The target is a phage head closure protein from Oscillospiraceae, or possibly one domain of it. Its binding site spans a set of strands, a helix and the adjoining loops, with hydrophobic side chains lying near several basic ones.

Target sequence: MCDFDTPVKLIAVTVTGRDDIGNPIRKETVTAVWAQLKSITRAEFQAAGAIGLKPSMLVVVPEADYNSETLVELDDVRYTVYRTFLAGENRELYVIGKGGEADVSKGG

Starting minibinder, 66 residues: QEEVNEDALLNFMENEEAGKAFLKFVRKNYPEKMPLFDEDGEFPEDEETVEALAEVFRAFMRALAQ

Co-folded model of the target and the binder:
Amino acid sequence: MCDFDTPVKLIAVTVTGRDDIGNPIRKETVTAVWAQLKSITRAEFQAAGAIGLKPSMLVVVPEADYNSETLVELDDVRYTVYRTFLAGENRELYVIGKGGEADVSKGG
Amino acid sequence: QEEVNEDALLNFMENEEAGKAFLKFVRKNYPEKMPLFDEDGEFPEDEETVEALAEVFRAFMRALAQ
């Protein structure tokens, strides 16, 4: 319970139509939740790497707060969920970021 | 379920690293689908192409889950 100390936003994206140029018009449903951040295991890093993905981190949320969102926003940076796993009463969200900034360097 | 696959594909492809991984998967495992991609090799977001690639995307996601 005390381990869920990180505020994140879970974002569901639905395409509702297209504009005059043909670009998708997206609707975002944003839900703020408390999460626990964890490091990616070596096994997961290797498995994702075989397909060309570099996981950034593991975001853990209560299962009750998860509604199949595909984006996680942390500190105004968006991460894409590529895999989830139900661990007890929590959902583990495996995410990839836009760059290597989340590698605990804090530099951005 | 098909709606989730299409929206998930569009969202996934907005991530550059994810898009490259998916394109690599398509080129290796579904080369007959490569003509669906833009002439520049970029992911086309038109409705018909997204629908056509949804099943391939499901196969890709299954491969990630092992």
């Amino acid at each position: 319970m005390c381990d869920f100390d990180t505020p994140v936003k879970l974002i569901a994206v639905t395409v509702t139509g297209r504009d005059d140029i043909g670009n998708p018009i997206r609707k975002e449903t944003v839900t703020a939740v408390w999460a626990q951040l964890k490091s990616i295991t070596r096994a997961e890093f290797q498995a994702a790497g075989a397909i060309g993905l570099k996981p950034s981190m593991l975001v853990v949320v209560p299962e009750a707060d998860y509604n199949s969102e595909t984006l996680v926003e942390l500190d105004d940076v968006r991460y894409t969920v590529y895999r989830t796993f139900l661990a007890g009463e929590n959902r583990e969200l495996y995410v990839i970021g836009k760059g290597g900034e989340a590698d605990v360097s804090k530099g951005g | 379920q098909e709606e989730v696959n299409e929206d998930a594909l569009l969202n996934f492809m907005e991530n550059e690293e994810a898009g490259k991984a998916f394109l690599k998967f398509v080129r290796k495992n579904y080369p007959e689908k490569m003509p669906l991609f833009d002439e520049d090799g970029e992911f086309p977001e038109d409705e018909e192409t997204v629908e056509a690639l949804a099943e391939v995307f499901r196969a890709f996601m299954r491969a990630l889950a092992q």

All structures and outcomes described here were computed from models of the interface, not measured.

At the start, the binder's Phe12, Met61 and Leu64 gathered around the target's Tyr82, with Leu64 also reaching Ile51 and Leu53. The binder's Glu14 and Glu45 formed salt bridges with the target's Arg26, and its Glu17 hydrogen-bonded to the backbone of Lys54. This design served as the running best until another surpassed it.

The first design combined E17L, D46L and F60Y, and it was predicted to be harmful. Leucine cannot make the side-chain hydrogen bond that Glu17, in the second helix, had made with the target's Lys54. The binder's Asp46 and Phe60 had only grazed the target's Arg18 and Ile51, respectively. The variant could not be placed reliably, so the lost bond was only a possible cause.

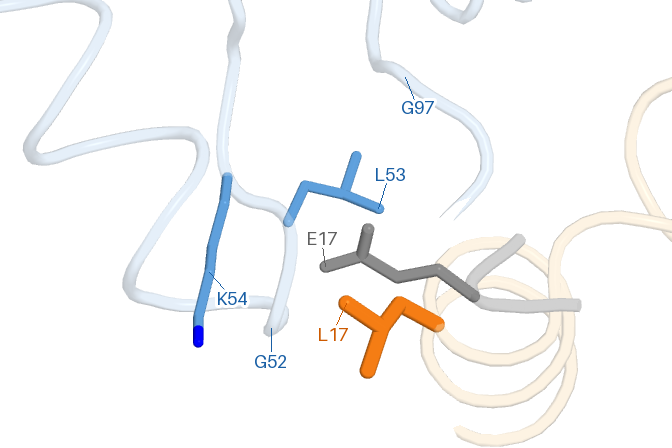
E17L near the target's Leu53 and Lys54, with the old side chain in gray, the new one in orange and target residues in blue. Dashes in these pictures mark polar contacts in a single prediction; the description keeps to bonds found in a majority of the models.

A design carrying E14D, A18L and L64Q also came out behind in the prediction. Its binding position was uncertain, leaving only the old contacts to reason from. Near the binder's C-terminus, Leu64 had rested against the target's Ile51, Leu53 and Tyr82, a greasy patch that may suit a polar glutamine poorly. The other swaps shortened the acid that paired with Arg26 and enlarged a residue lying close to Leu53 and Ile96.

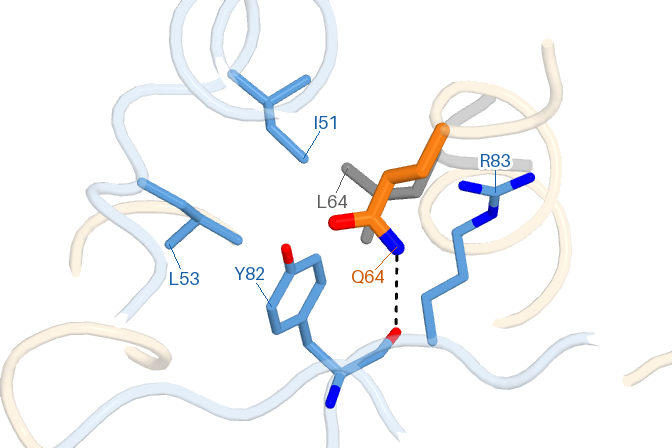
L64Q beside the target's Ile51, Leu53, Tyr82 and Arg83.

With F12E, E17D and E47D, the binder was far inferior by the score. Phe12, in the first helix, had lain against the target's Thr80 and Tyr82, and burying a charge in place of such a ring is usually costly. Aspartate at position 17 had less reach toward the target's Lys54, while Glu47 had only skimmed Arg18. No dependable model of the complex emerged to test these explanations.

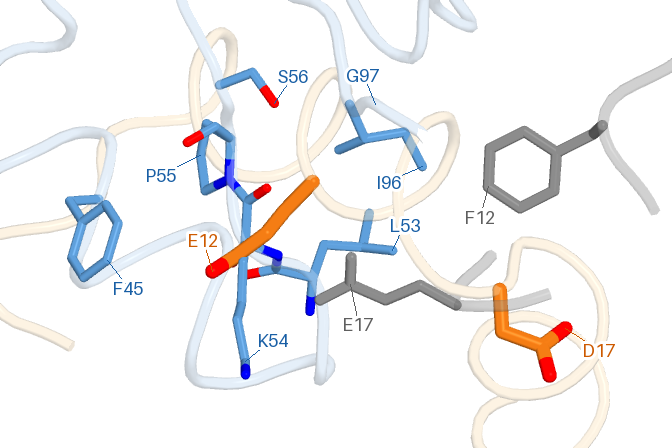
E17D and F12E, with the variant laid onto the earlier pose, near the target's Leu53, Lys54 and Ile96.

The swaps D7E, E45A and L64M were together predicted to diminish binding. The binder's loop residue Glu45 had paired with the target's Arg26 and leaned on Pro24, and alanine offers no charge and little surface. Methionine kept position 64 hydrophobic but changed its shape, and D7E lengthened a residue touching the target's Thr14. Again, the binder's placement was too doubtful to assign blame.

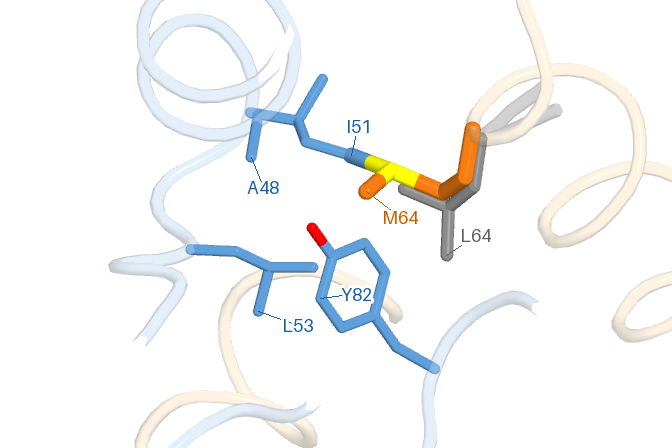
L64M among the target's Ala48, Ile51, Leu53 and Tyr82.

Pairing A8F with A63R was predicted to be harmless, though no improvement. Where the binder's Ala8 had brushed the target's Thr70, phenylalanine covered Thr70 and Val81. Position 63 found no lasting partner as either alanine or arginine. Meanwhile the binder's Leu64 lost its contact with Tyr82, perhaps offsetting the gain. The starting design remained the running best.

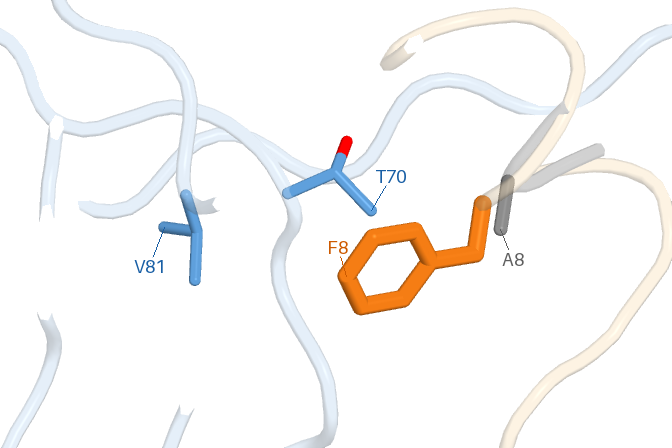
A8F next to the target's Thr70 and Val81.

The next design made the swaps Q1P and E2F, and it came out ahead in the prediction. Neither of the original N-terminal residues had engaged the target consistently. Now Phe2 lay across the target's Thr70, Val81 and Thr84, while Pro1 lightly touched Ser68 and Arg91. Covering that strand surface with an aromatic ring was the likelier source of the gain, although the swaps were not tested separately. Both were carried into the new running best.

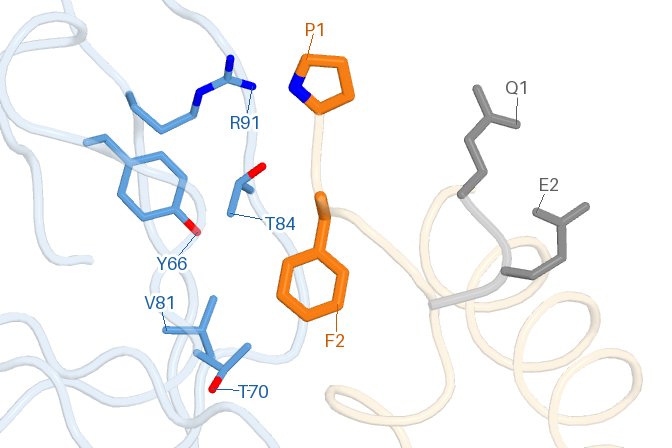
E2F and Q1P, with the old binder laid onto the new pose, near the target's Thr70, Val81, Thr84 and Arg91.

At the other end of the chain, F60M, A63L and A65P were predicted to be helpful. Met60 kept the contact that phenylalanine had with the target's Ile51, and Leu63 joined it there from a previously idle position in the fourth helix. Whereas Ala65 had hardly reached Arg83, Pro65 settled against Ala47 and Arg83 and accepted a hydrogen bond from Arg83 through its backbone. Fuller nonpolar coverage of the target's helix plausibly outweighed the loss of the binder's Phe12 and Met61 contacts with Tyr82. All three swaps entered the running best.

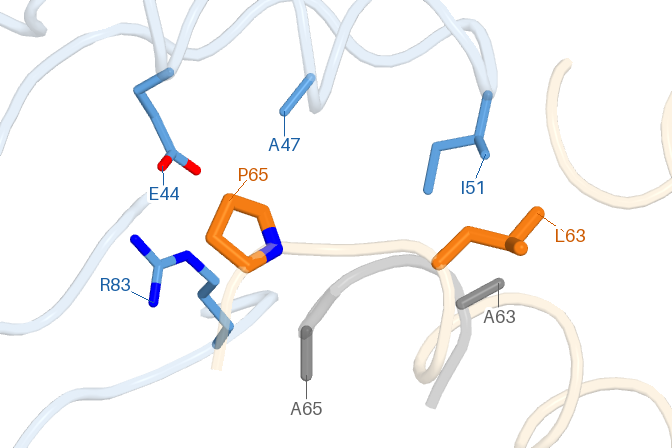
A65P and A63L by the target's Glu44, Ala47, Ile51 and Arg83.

Adding F12L, E14W and E17Y was predicted to diminish binding sharply. Leucine shrank a side chain that by then rested on the target's Leu53. Bulky aromatics replaced Glu14, which had paired with Arg26, and Glu17, which had bonded to the Lys54 backbone. Lost polar contacts or crowding could have been responsible, but the modelled arrangement was too unreliable to say.

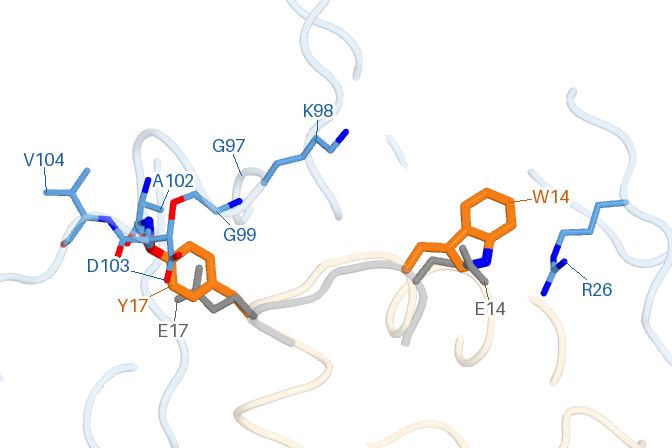
E17Y and E14W with the target's Arg26, Gly97, Lys98 and Gly99.

The design with E14D and A18E fell far behind in the prediction. The binder's Ala18 had sat just within reach of the target's Leu53 and Ile96, a nonpolar setting where glutamate might find neither room nor a partner for its charge. Aspartate at position 14 shortened the side chain serving Arg26. With no trustworthy placement of the variant, both explanations stayed tentative.

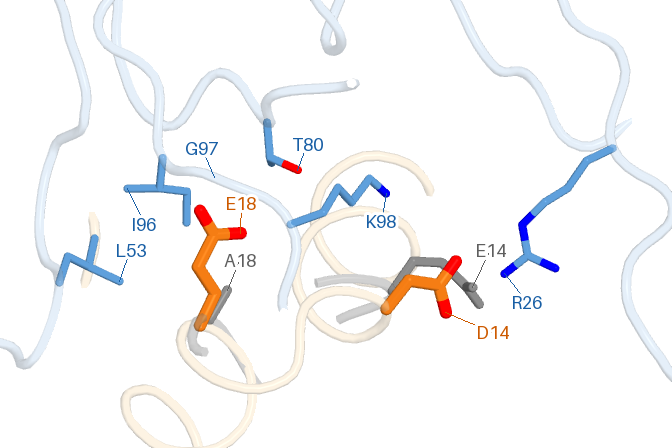
A18E and E14D, with the variant laid onto the earlier pose, near the target's Arg26, Leu53 and Ile96.

F2P, A54M and A59E gave a design that was far inferior by the score. Phe2 had spread over the target's Thr70, Val81, Tyr82 and Thr84, whereas proline only grazed Thr84. The binder's positions 54 and 59 stayed off the interface before and after. Its Pro1 also lost a hydrogen bond to Ser68, and its Glu45 let go of Arg18 and Pro24. The pattern suggested that the ring at position 2 had been an important anchor.

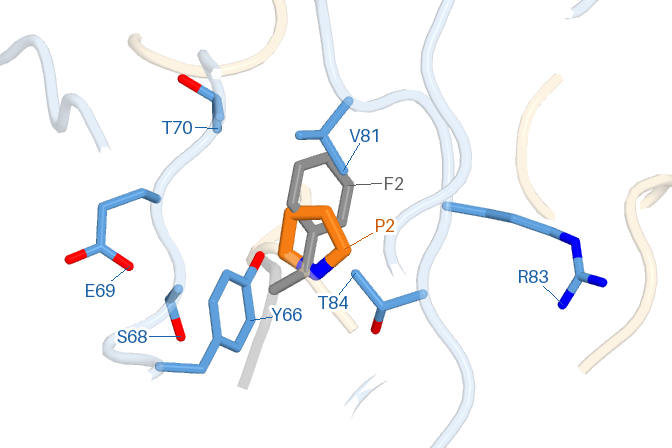
F2P near the target's Thr70, Val81, Arg83 and Thr84.

The combination of D7S, E14D and E45D was predicted to be harmful. Ser7 traded aspartate's contact with the target's Val15 for a hydrogen bond to that residue's backbone. Asp14 still paired with Arg26, showing that the shorter acid could reach it. Asp45 retained its contacts with Arg18 and Pro24 but lost its salt bridge to Arg26, and the binder's Phe2 slipped off Thr84. Either loss may have contributed.

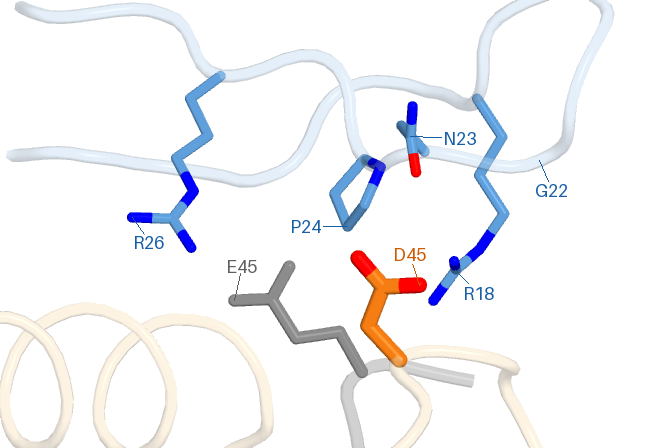
E45D beside the target's Arg18, Pro24 and Arg26.

A design with E17A and Q66L came out behind in the prediction. Alanine gave up the hydrogen bond to the target's Lys54 backbone and only skirted Gly97, Gly99 and Gly100. At the binder's C-terminus, Gln66 had brushed Phe85, whereas Leu66 hydrogen-bonded to Arg83 through its backbone. That new bond apparently did not make up for what was lost.

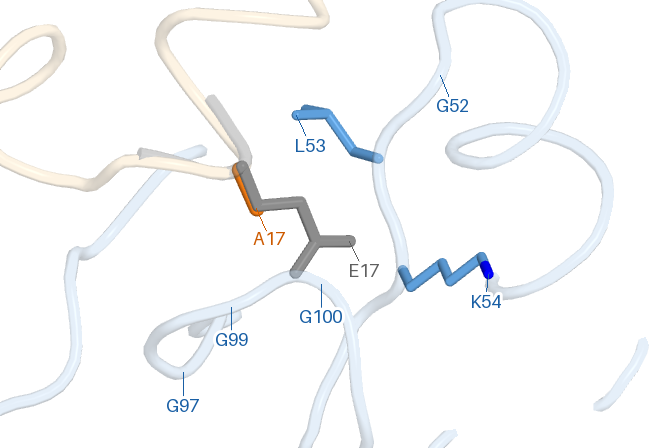
E17A with the target's Leu53, Lys54, Gly97, Gly99 and Gly100.

The swaps E3Y, A8M and A18G were predicted to boost binding greatly. Neither Glu3 nor Ala8 had held a lasting contact in the running best. Now Tyr3 formed a backbone-to-backbone hydrogen bond with the target's Thr84, as neighbouring strands do, and Met8 rested on Val81. Gly18, like alanine, only skimmed Leu53 and Ile96.

The binder also shifted, and its Phe2 left Thr70 and Thr84 for Arg83, Phe85 and Tyr94. A better fit of the N-terminus along the strands may explain the gain, but no single swap could be credited, and the new bond did not involve the tyrosine ring. All three were kept in the running best.

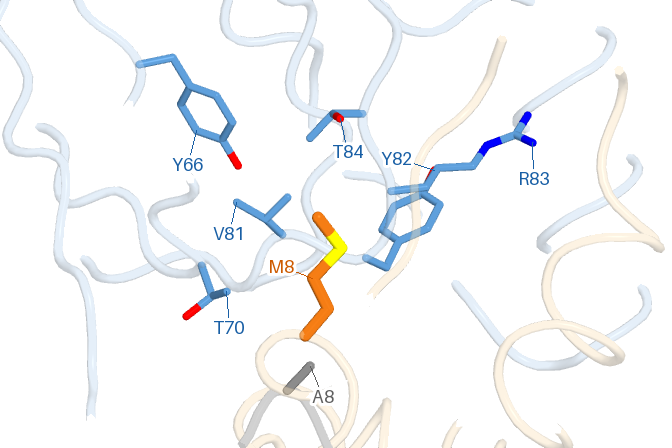
A8M near the target's Thr70, Val81 and Tyr82.

Introducing E17T and L64F was predicted to be very harmful. Threonine still touched the target's Leu53 but lost glutamate's hold on Lys54. Phe64 kept leucine's contacts with Ala47, Ala48, Ile51, Tyr82 and Arg83, and added Glu44. However, the binder's distant Phe2 came away from Arg83, Phe85 and Tyr94. The larger residue at position 64 may have altered how the whole binder sat, so a local gain in contact need not improve a design.

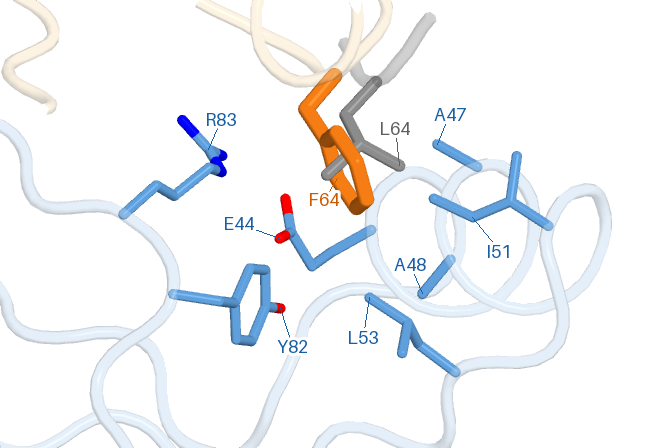
L64F among the target's Glu44, Ala47, Ala48, Ile51, Tyr82 and Arg83.

With F2I, D46Q and M60W, the design was far inferior by the score. Ile2 touched the target's Thr84 instead of Arg83, Phe85 and Tyr94, and the binder's Tyr3, Val4 and Asn11 lost contacts too. Trp60 stayed on Ile51, bonded to its backbone and reached Leu53, while the previously idle position 46 just brushed Arg18. As with F2P, losing the ring coincided with a loosened N-terminus, though the bulky tryptophan could have shared responsibility.

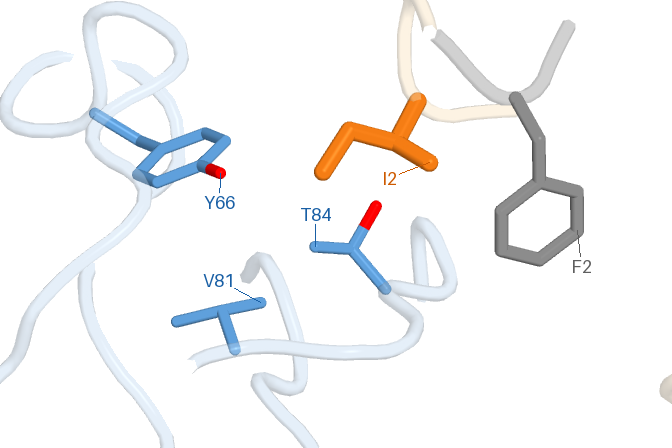
F2I, with the old binder laid onto the new pose, near the target's Tyr66, Val81 and Thr84.

D7L, A21I and E45D left predicted binding about unchanged. Leu7 grazed the target's Thr70 as aspartate had, and Ile21 met the same Gly52 and Leu53 as alanine. Asp45 switched its salt bridge from Arg26 to Arg18, while the binder's Glu14 took up Arg26. Its Glu17 lost contact with Leu53 and Lys54 without a net penalty, so that interaction was not indispensable. The running best stayed in place.

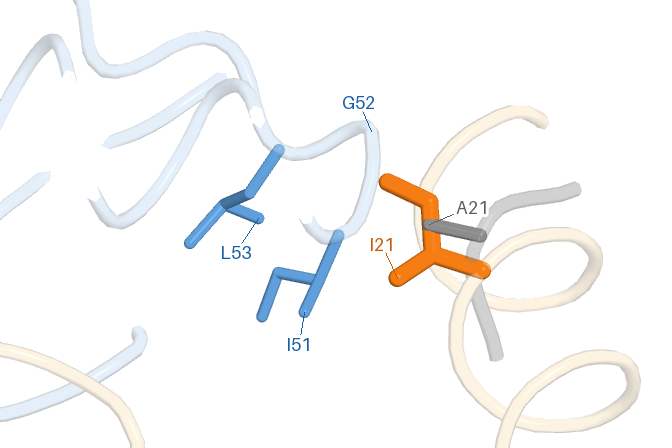
A21I beside the target's Ile51, Gly52 and Leu53.

The best design overall was the one that added E3Y, A8M and A18G to Q1P, E2F, F60M, A63L and A65P. It was far superior to the start by the score, and its interface was predicted with confidence.

Final sequence: PFYVNEDMLLNFMENEEGGKAFLKFVRKNYPEKMPLFDEDGEFPEDEETVEALAEVFRAMMRLLPQ

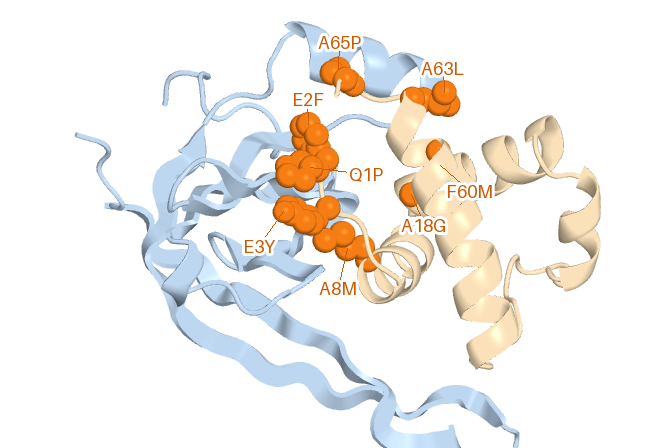
The final complex, with the target in pale blue, the binder in pale orange and the side chains that differ from the start as orange spheres.

For this target, the predictions favored a binder gripping with both ends of its chain. At the N-terminus, they favored phenylalanine at position 2 against the target's Arg83, Phe85 and Tyr94, a backbone bond from position 3 to Thr84, and methionine at position 8 on Val81. At the C-terminus, they favored moderately sized nonpolar residues: Met60, Leu63 and Leu64 around the target's Ile51, with Pro65 by Ala47 and Arg83.

Between these ends, the binder's Phe12 covered Leu53, Tyr82 and Ile96, and its Asn11 and Asn15 hydrogen-bonded to Thr70 and Thr80. The predictions also favored keeping Glu17 near Lys54, an acid at position 45 facing Arg18 or Arg26, and a very small residue at position 18. They argued against removing the rings at positions 2 and 12, replacing Leu64, or putting tyrosine or tryptophan at position 60. Because every design changed several residues at once, these preferences remain inferences.